Client: What stands out at this site on RepL, a replication/maintenance protein from Clostridium?

Consultant: A loop glutamate, which side chains from neighbouring helices of the starting minibinder surround. Bear in mind that all structures and binding effects here are model predictions, and experiments might disagree.

Client: Here is the target: MENLECMISDEALVEHIIQSINLKGNQKIKVLKFLIENRNKENLIIMTQKEISQKCNVGSQTVARTVKTLQNAKFLIRIINGTYEIKLA

And the 69-residue starting binder: MSEAEKLMEVMLKYGEKIMALKGKLDEEEGRKELQRIINEARDEFMKVDPNSAEMIRSWVRGFLRKMAQ

Here is the predicted structure of the unmutated complex.
Amino acid sequence: MENLECMISDEALVEHIIQSINLKGNQKIKVLKFLIENRNKENLIIMTQKEISQKCNVGSQTVARTVKTLQNAKFLIRIINGTYEIKLA
Amino acid sequence: MSEAEKLMEVMLKYGEKIMALKGKLDEEEGRKELQRIINEARDEFMKVDPNSAEMIRSWVRGFLRKMAQ
């Protein structure tokens, strides 16, 4: 019987996504970390890209590129303005 | 009242609250209110059925898509 004291952390989820899509760049990784750490329990980010940029202190162009990359890889879906769903499977 | 009827009441109450935000999500205050309503709905769903996490996600997603139309 496995006794899993190790919890799947936000850091492990971030690393999984980085590896899956070979995400590179410290600022892009900062954006990804912010999204994972600030998702609600429904896996939603209820923020515009402008708000994401301001809160994680990353330029808007880098945020846009990171969001686009995650959307192309199906890890992120925009549902309505200012609302993204993170898909973790 | 049955568990299913209790869940339906929560869905109706909070669905109405979410739909009242239609057209208001361009403003930060509307987005904050959306998050507040979702948090309240989740707490009520969990009181009725502690195993409802996936149902809550699906329900929230469905209402947001409805608003997007």

Consultant: That glutamate is target E42. Nearby, target strands present hydrophobic L44, I46, I79 and I80, and acidic E85. Swaps are always in the binder, and each variant is compared with the working design, the best so far.

Client: True or false: E28D/I38T strengthens binding.

Consultant: False; predicted binding gets much weaker. In helix 2, E28 sits near like-charged target E51 and I38 rests against target E42. Aspartate keeps the repulsive charge and threonine offers less hydrophobic surface, but no reliable pose emerges to separate their effects.

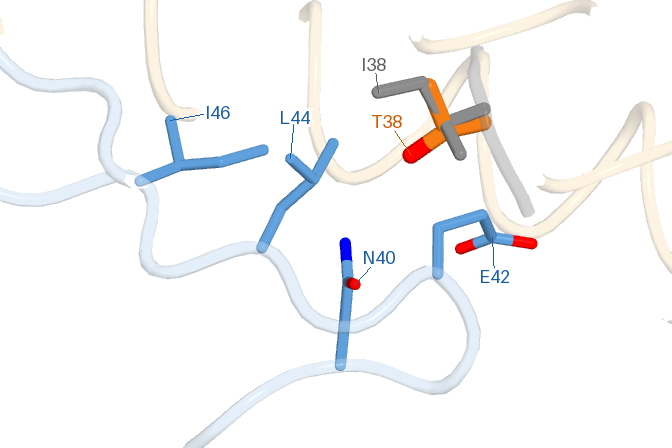
I38T near target N40, E42, L44 and I46, with the old side chain gray, the new orange and target residues blue. In every panel, a dashed line is a polar contact in that particular model; the discussion ignores those that don't recur across predictions.

Client: Is binding impaired by D26E/L64I?

Consultant: Yes, the prediction is weaker. Loop position 26 keeps its hydrogen bond to target N81. In helix 3, isoleucine 64 retains target I79 but trades target L44 for T83, while binder L25 leaves target I80. Poorer hydrophobic fit may be responsible.

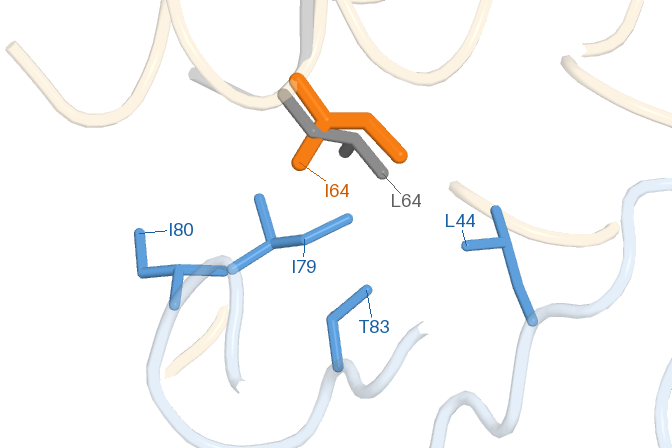
L64I near target L44, I79, I80 and T83.

Client: Briefly: E3K/W59H and binding?

Consultant: Predicted to improve it, so this becomes the working design. Neither position, in helices 1 and 3, steadily touches the target before or after. Binder M67 gains target I80 and binder R61 no longer crowds like-charged target K87, so the benefit seems indirect.

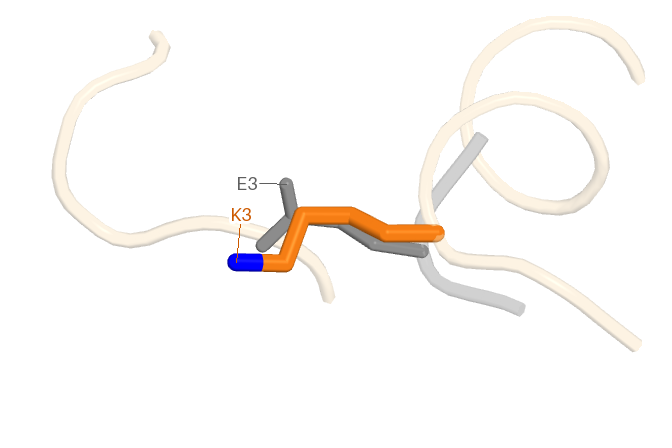
E3K, with no target residue close enough to draw.

Client: Is the E28V/Q35E/I56P variant predicted to bind more strongly?

Consultant: No, it appears far weaker, with no dependable pose. Valine removes the repulsion at 28, but Q35, in helix 2, had hydrogen-bonded to target N40, and I56 had leaned on target E42. Proline may also distort helix 3.

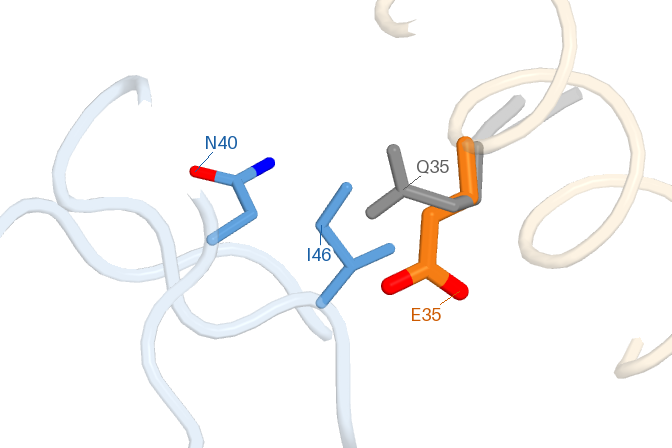
Q35E near target N40 and I46.

Client: True or false: Q35E/R61I/R65N strengthens binding.

Consultant: False; modelled binding weakens. Position 35 keeps target I46 but loses target N40. In helix 3, both arginines had formed salt bridges with target E85; now isoleucine merely rests against it and asparagine grazes target I79. Losing these polar links plausibly hurts.

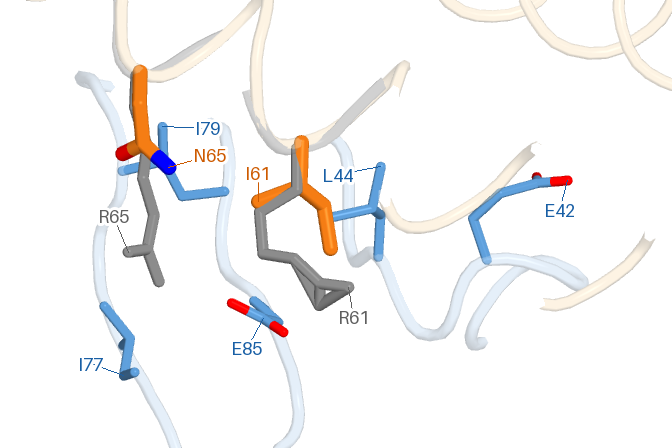
R61I/R65N near target L44, I79 and E85.

Client: Is binding impaired by R61F/R65E?

Consultant: Yes, severely, in the prediction. Phenylalanine lies against target L44 and E85, but both original salt bridges go, and the new glutamate brings acid toward an acidic patch. Binder R57 switches to target E85, abandoning its hydrogen bond to target K41's backbone, and binder I56 loses target E42.

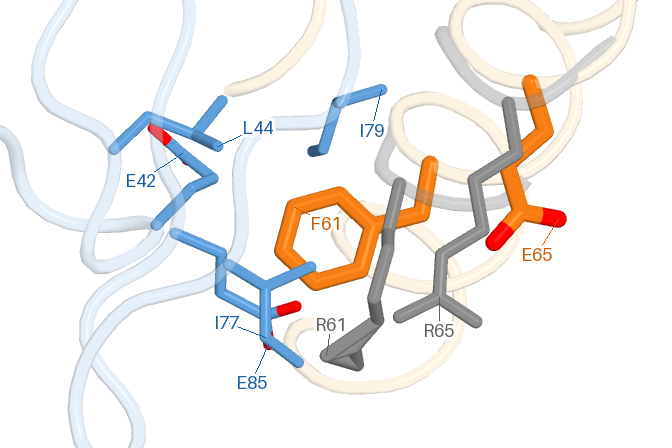
R61F/R65E near target L44, I79 and E85.

Client: Briefly: E28K/I56V/R61L and binding?

Consultant: Computed binding improves, and all three swaps carry forward. Lysine removes the repulsion with target E51, though it hardly touches it. Valine still meets target E42. Leucine packs against target E85 while binder R65 keeps its salt bridge, suggesting the one from 61 is dispensable. No swap can take sole credit.

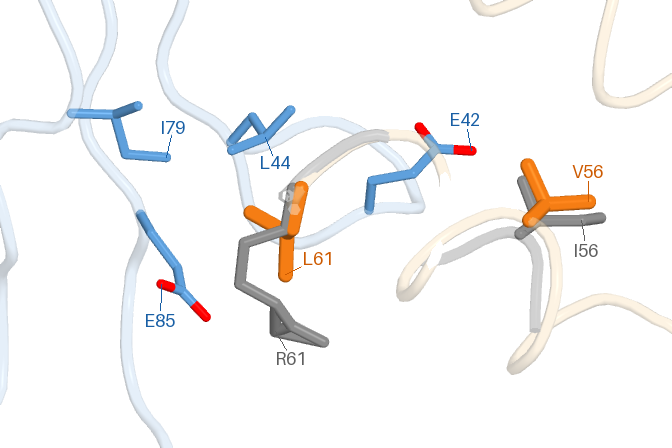
R61L/I56V near target E42, L44, I79 and E85.

Client: Is the K6Q/L25M/M67I variant predicted to bind more strongly?

Consultant: No, it appears comparable and isn't kept. Position 6, in helix 1, stays off the interface. In the loop, methionine settles on target I80, which leucine only brushed, and position 67 in helix 3 holds I80 either way. The added packing brings no evident gain.

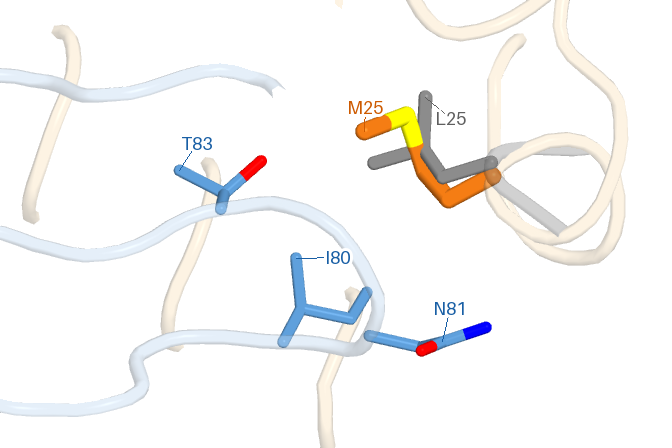
L25M near target I80, N81 and T83.

Client: True or false: V56R/L61S/R65I strengthens binding.

Consultant: False; expected binding drops sharply, leaving the pose uncertain. A bulky arginine replaces the valine against target E42, while target E85 is denied both leucine's packing and a charged partner. Any of these could contribute.

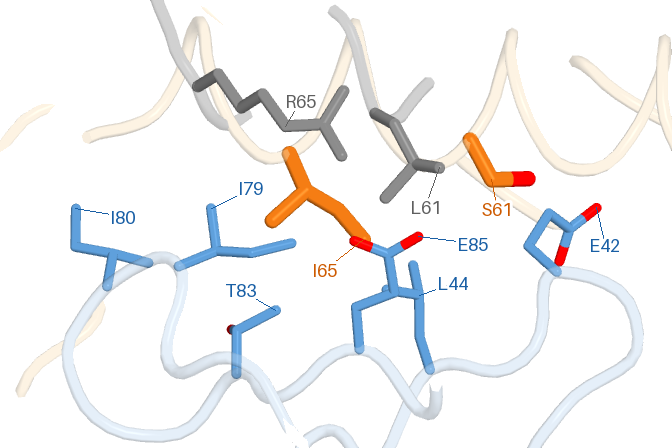
R65I/L61S, laid onto the earlier design's pose, near target L44, I79 and E85.

Client: Is binding impaired by K6Q/E54A?

Consultant: No, it's predicted to be preserved, and the working design stays. These positions in helices 1 and 3 lack steady target contacts with either side chain, probably explaining their tolerance.

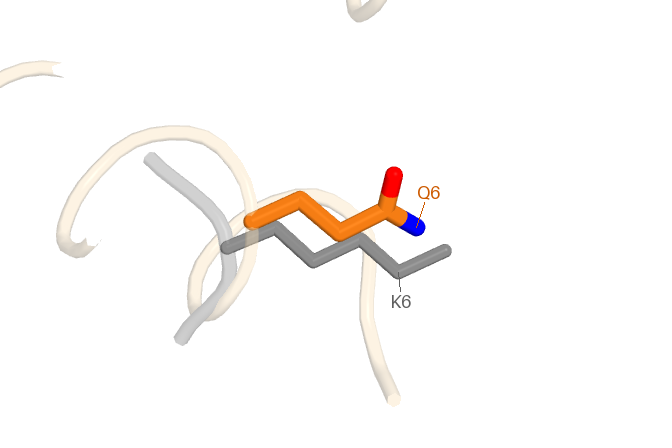
K6Q, with no target residue within drawing range.

Client: Briefly: D26P/I38V/R65P and binding?

Consultant: Predicted to impair it greatly, with no convincing pose. Prolines cannot reproduce D26's hydrogen bond to target N81 or R65's salt bridge, and one may kink helix 3. Valine also shortens the side chain against target E42.

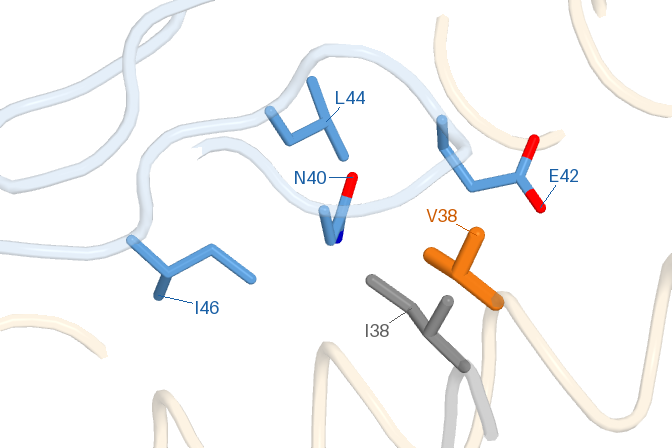
I38V near target N40, E42, L44 and I46.

Client: Is the R31Y/R42Q/L64R variant predicted to bind more strongly?

Consultant: No, it appears much weaker and finds no reliable placement. In helix 2, binder R31 had paired with target E51, and binder R42 with target E42; neutral replacements cannot form those salt bridges. Arginine 64 also puts charge beside hydrophobic target L44 and I79.

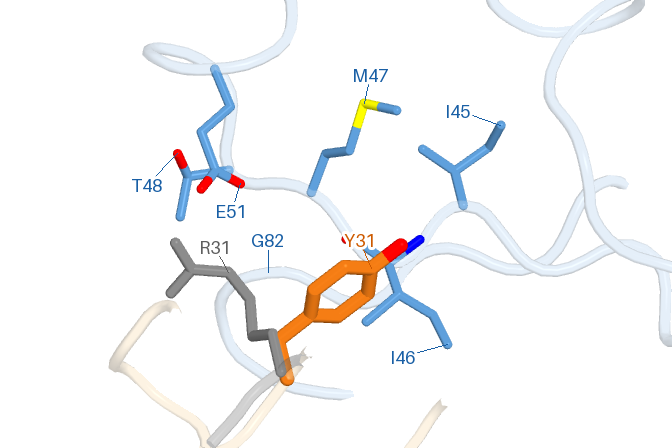
R31Y, laid onto the earlier design's pose, near target I46, T48, E51 and G82.

Client: True or false: K28Q/Q35K/R42E strengthens binding.

Consultant: False; computed binding gets far weaker. Position 28 still just brushes target E51, but lysine 35 loses the hydrogen bond to target N40. Reversing the charge at binder 42 turns attraction to target E42 into repulsion, a likely contributor, and binder I38 loses that glutamate too.

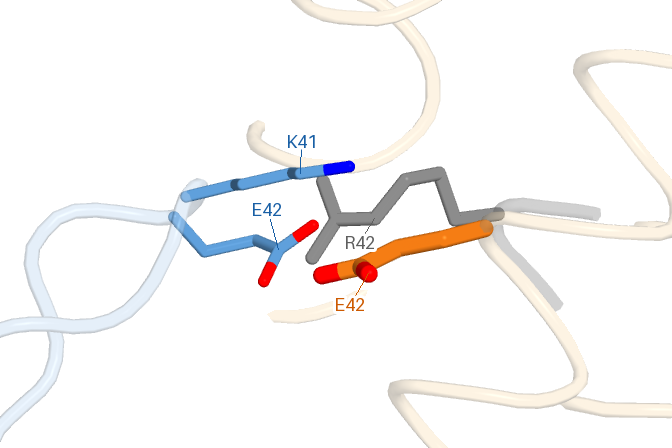
R42E near target K41 and E42.

Client: Is binding impaired by L25W/L61E/R65K?

Consultant: Yes, heavily, by prediction, and the pose is unresolved. Glutamate 61 would face like-charged target E85, and tryptophan might crowd the region around target I80. Lysine keeps the charge at 65, but its own effect is unknown.

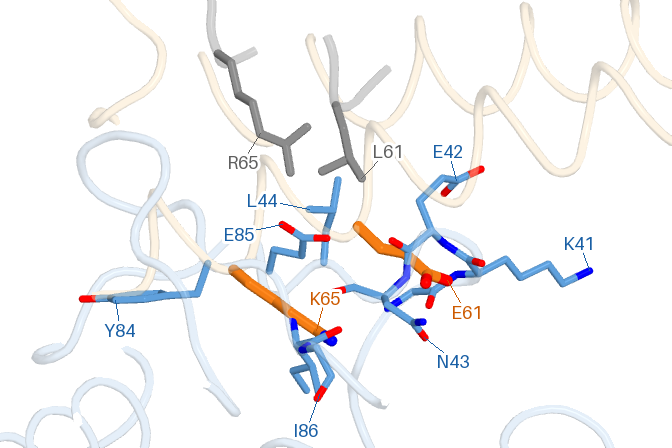
L61E/R65K, laid onto the earlier design's pose, near target L44, E85 and K87.

Client: Briefly: A4P/L25M/A41M and binding?

Consultant: It improves in the model, giving a new working design. Binder positions 4 and 41, in helices 1 and 2, make no steady target contact before or after. Methionine 25 again reaches target I80, while binder R31 gains target T48 and binder V60 gains target E42. The earlier L25M variant was neutral, so that swap may not explain this gain.

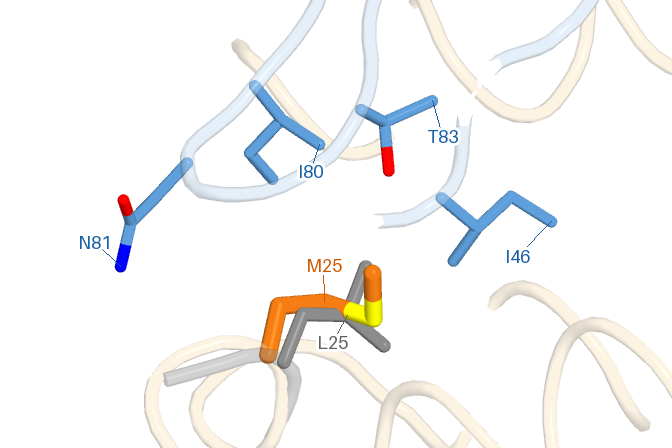
L25M near target I46, I80, N81 and T83.

Client: Is the R57L/L61A/R65L variant predicted to bind more strongly?

Consultant: No, it appears far weaker, without a trustworthy pose. Leucines cannot supply helix 3's hydrogen bond to target K41's backbone or its salt bridge to target E85, and alanine offers little packing. This face seems to need polar partners.

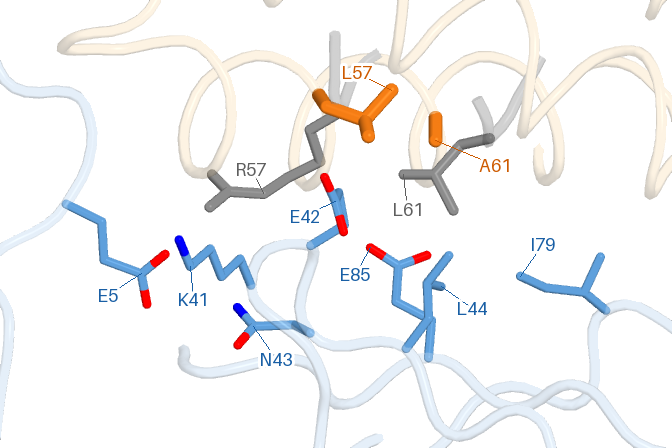
R57L/L61A near target K41, E42, L44 and E85.

Client: True or false: R42H/R65H/M67Y strengthens binding.

Consultant: False; predicted binding falls steeply. Histidine, shorter and mostly uncharged, gives target E42 a hydrogen bond instead of a salt bridge. Positions 65 and 67 lose target E85 and I80, and binder M25 and D26 also let go. A new hydrogen bond from binder N39 to target K41's backbone apparently cannot compensate.

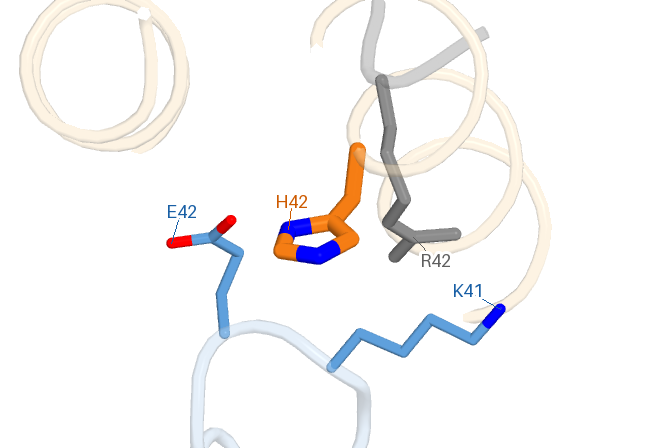
R42H near target K41 and E42.

Client: Is binding impaired by K28P/S52A/V56N?

Consultant: No, modelled binding is preserved, though the variant isn't adopted. Proline 28 skims target E51 as lysine did, and loop position 52 stays out of contact. Asparagine 56 exchanges packing for a hydrogen bond with target E42, perhaps an even trade.

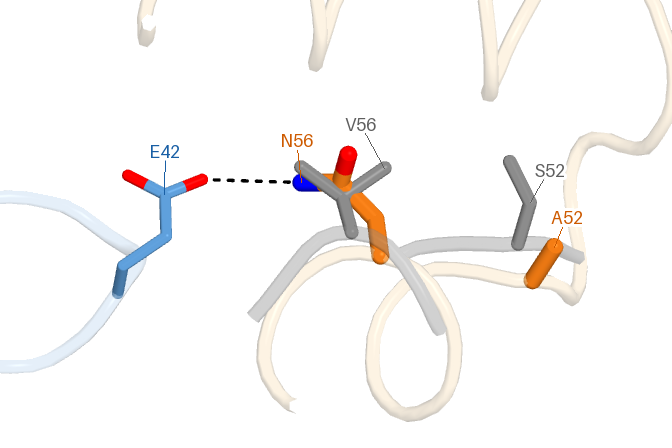
V56N/S52A with target E42.

Client: Which design is best overall?

Consultant: The one carrying E3K/A4P/L25M/E28K/A41M/I56V/W59H/R61L, predicted to bind far better than the start, with a confidently modelled interface.

Its sequence: MSKPEKLMEVMLKYGEKIMALKGKMDEKEGRKELQRIINEMRDEFMKVDPNSAEMVRSHVLGFLRKMAQ

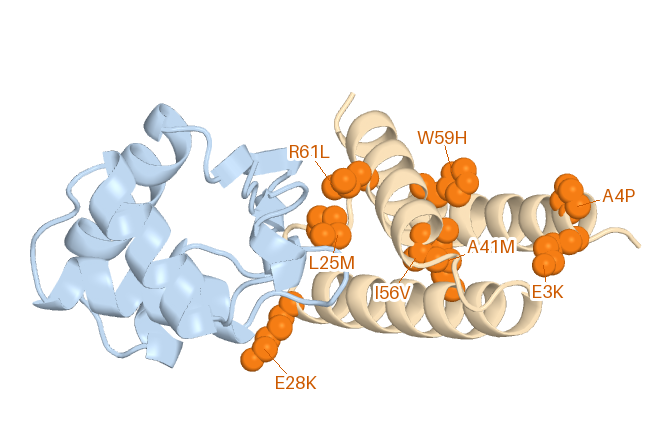
The final complex, with the target pale blue, the binder pale orange and side chains differing from the start as orange spheres.

Client: What does this target want from a binder?

Consultant: Because the swaps come in groups, individual roles are inferred. The predictions favor arginines at binder 31, 42 and 65, pairing with target E51, E42 and E85. They favor hydrogen bonds from binder D26, Q35 and R57 to target N81, N40 and K41's backbone.

Around these, they favor hydrophobic packing: binder I38, V56 and V60 against target E42, L34 on target I46, L61 on target E85, L64 on target L44, and M25, M67 and A68 on target I80. Position 56 also seems to accept asparagine. They disfavor acids facing the target's glutamates, prolines within helix 3, and giving up those three salt bridges.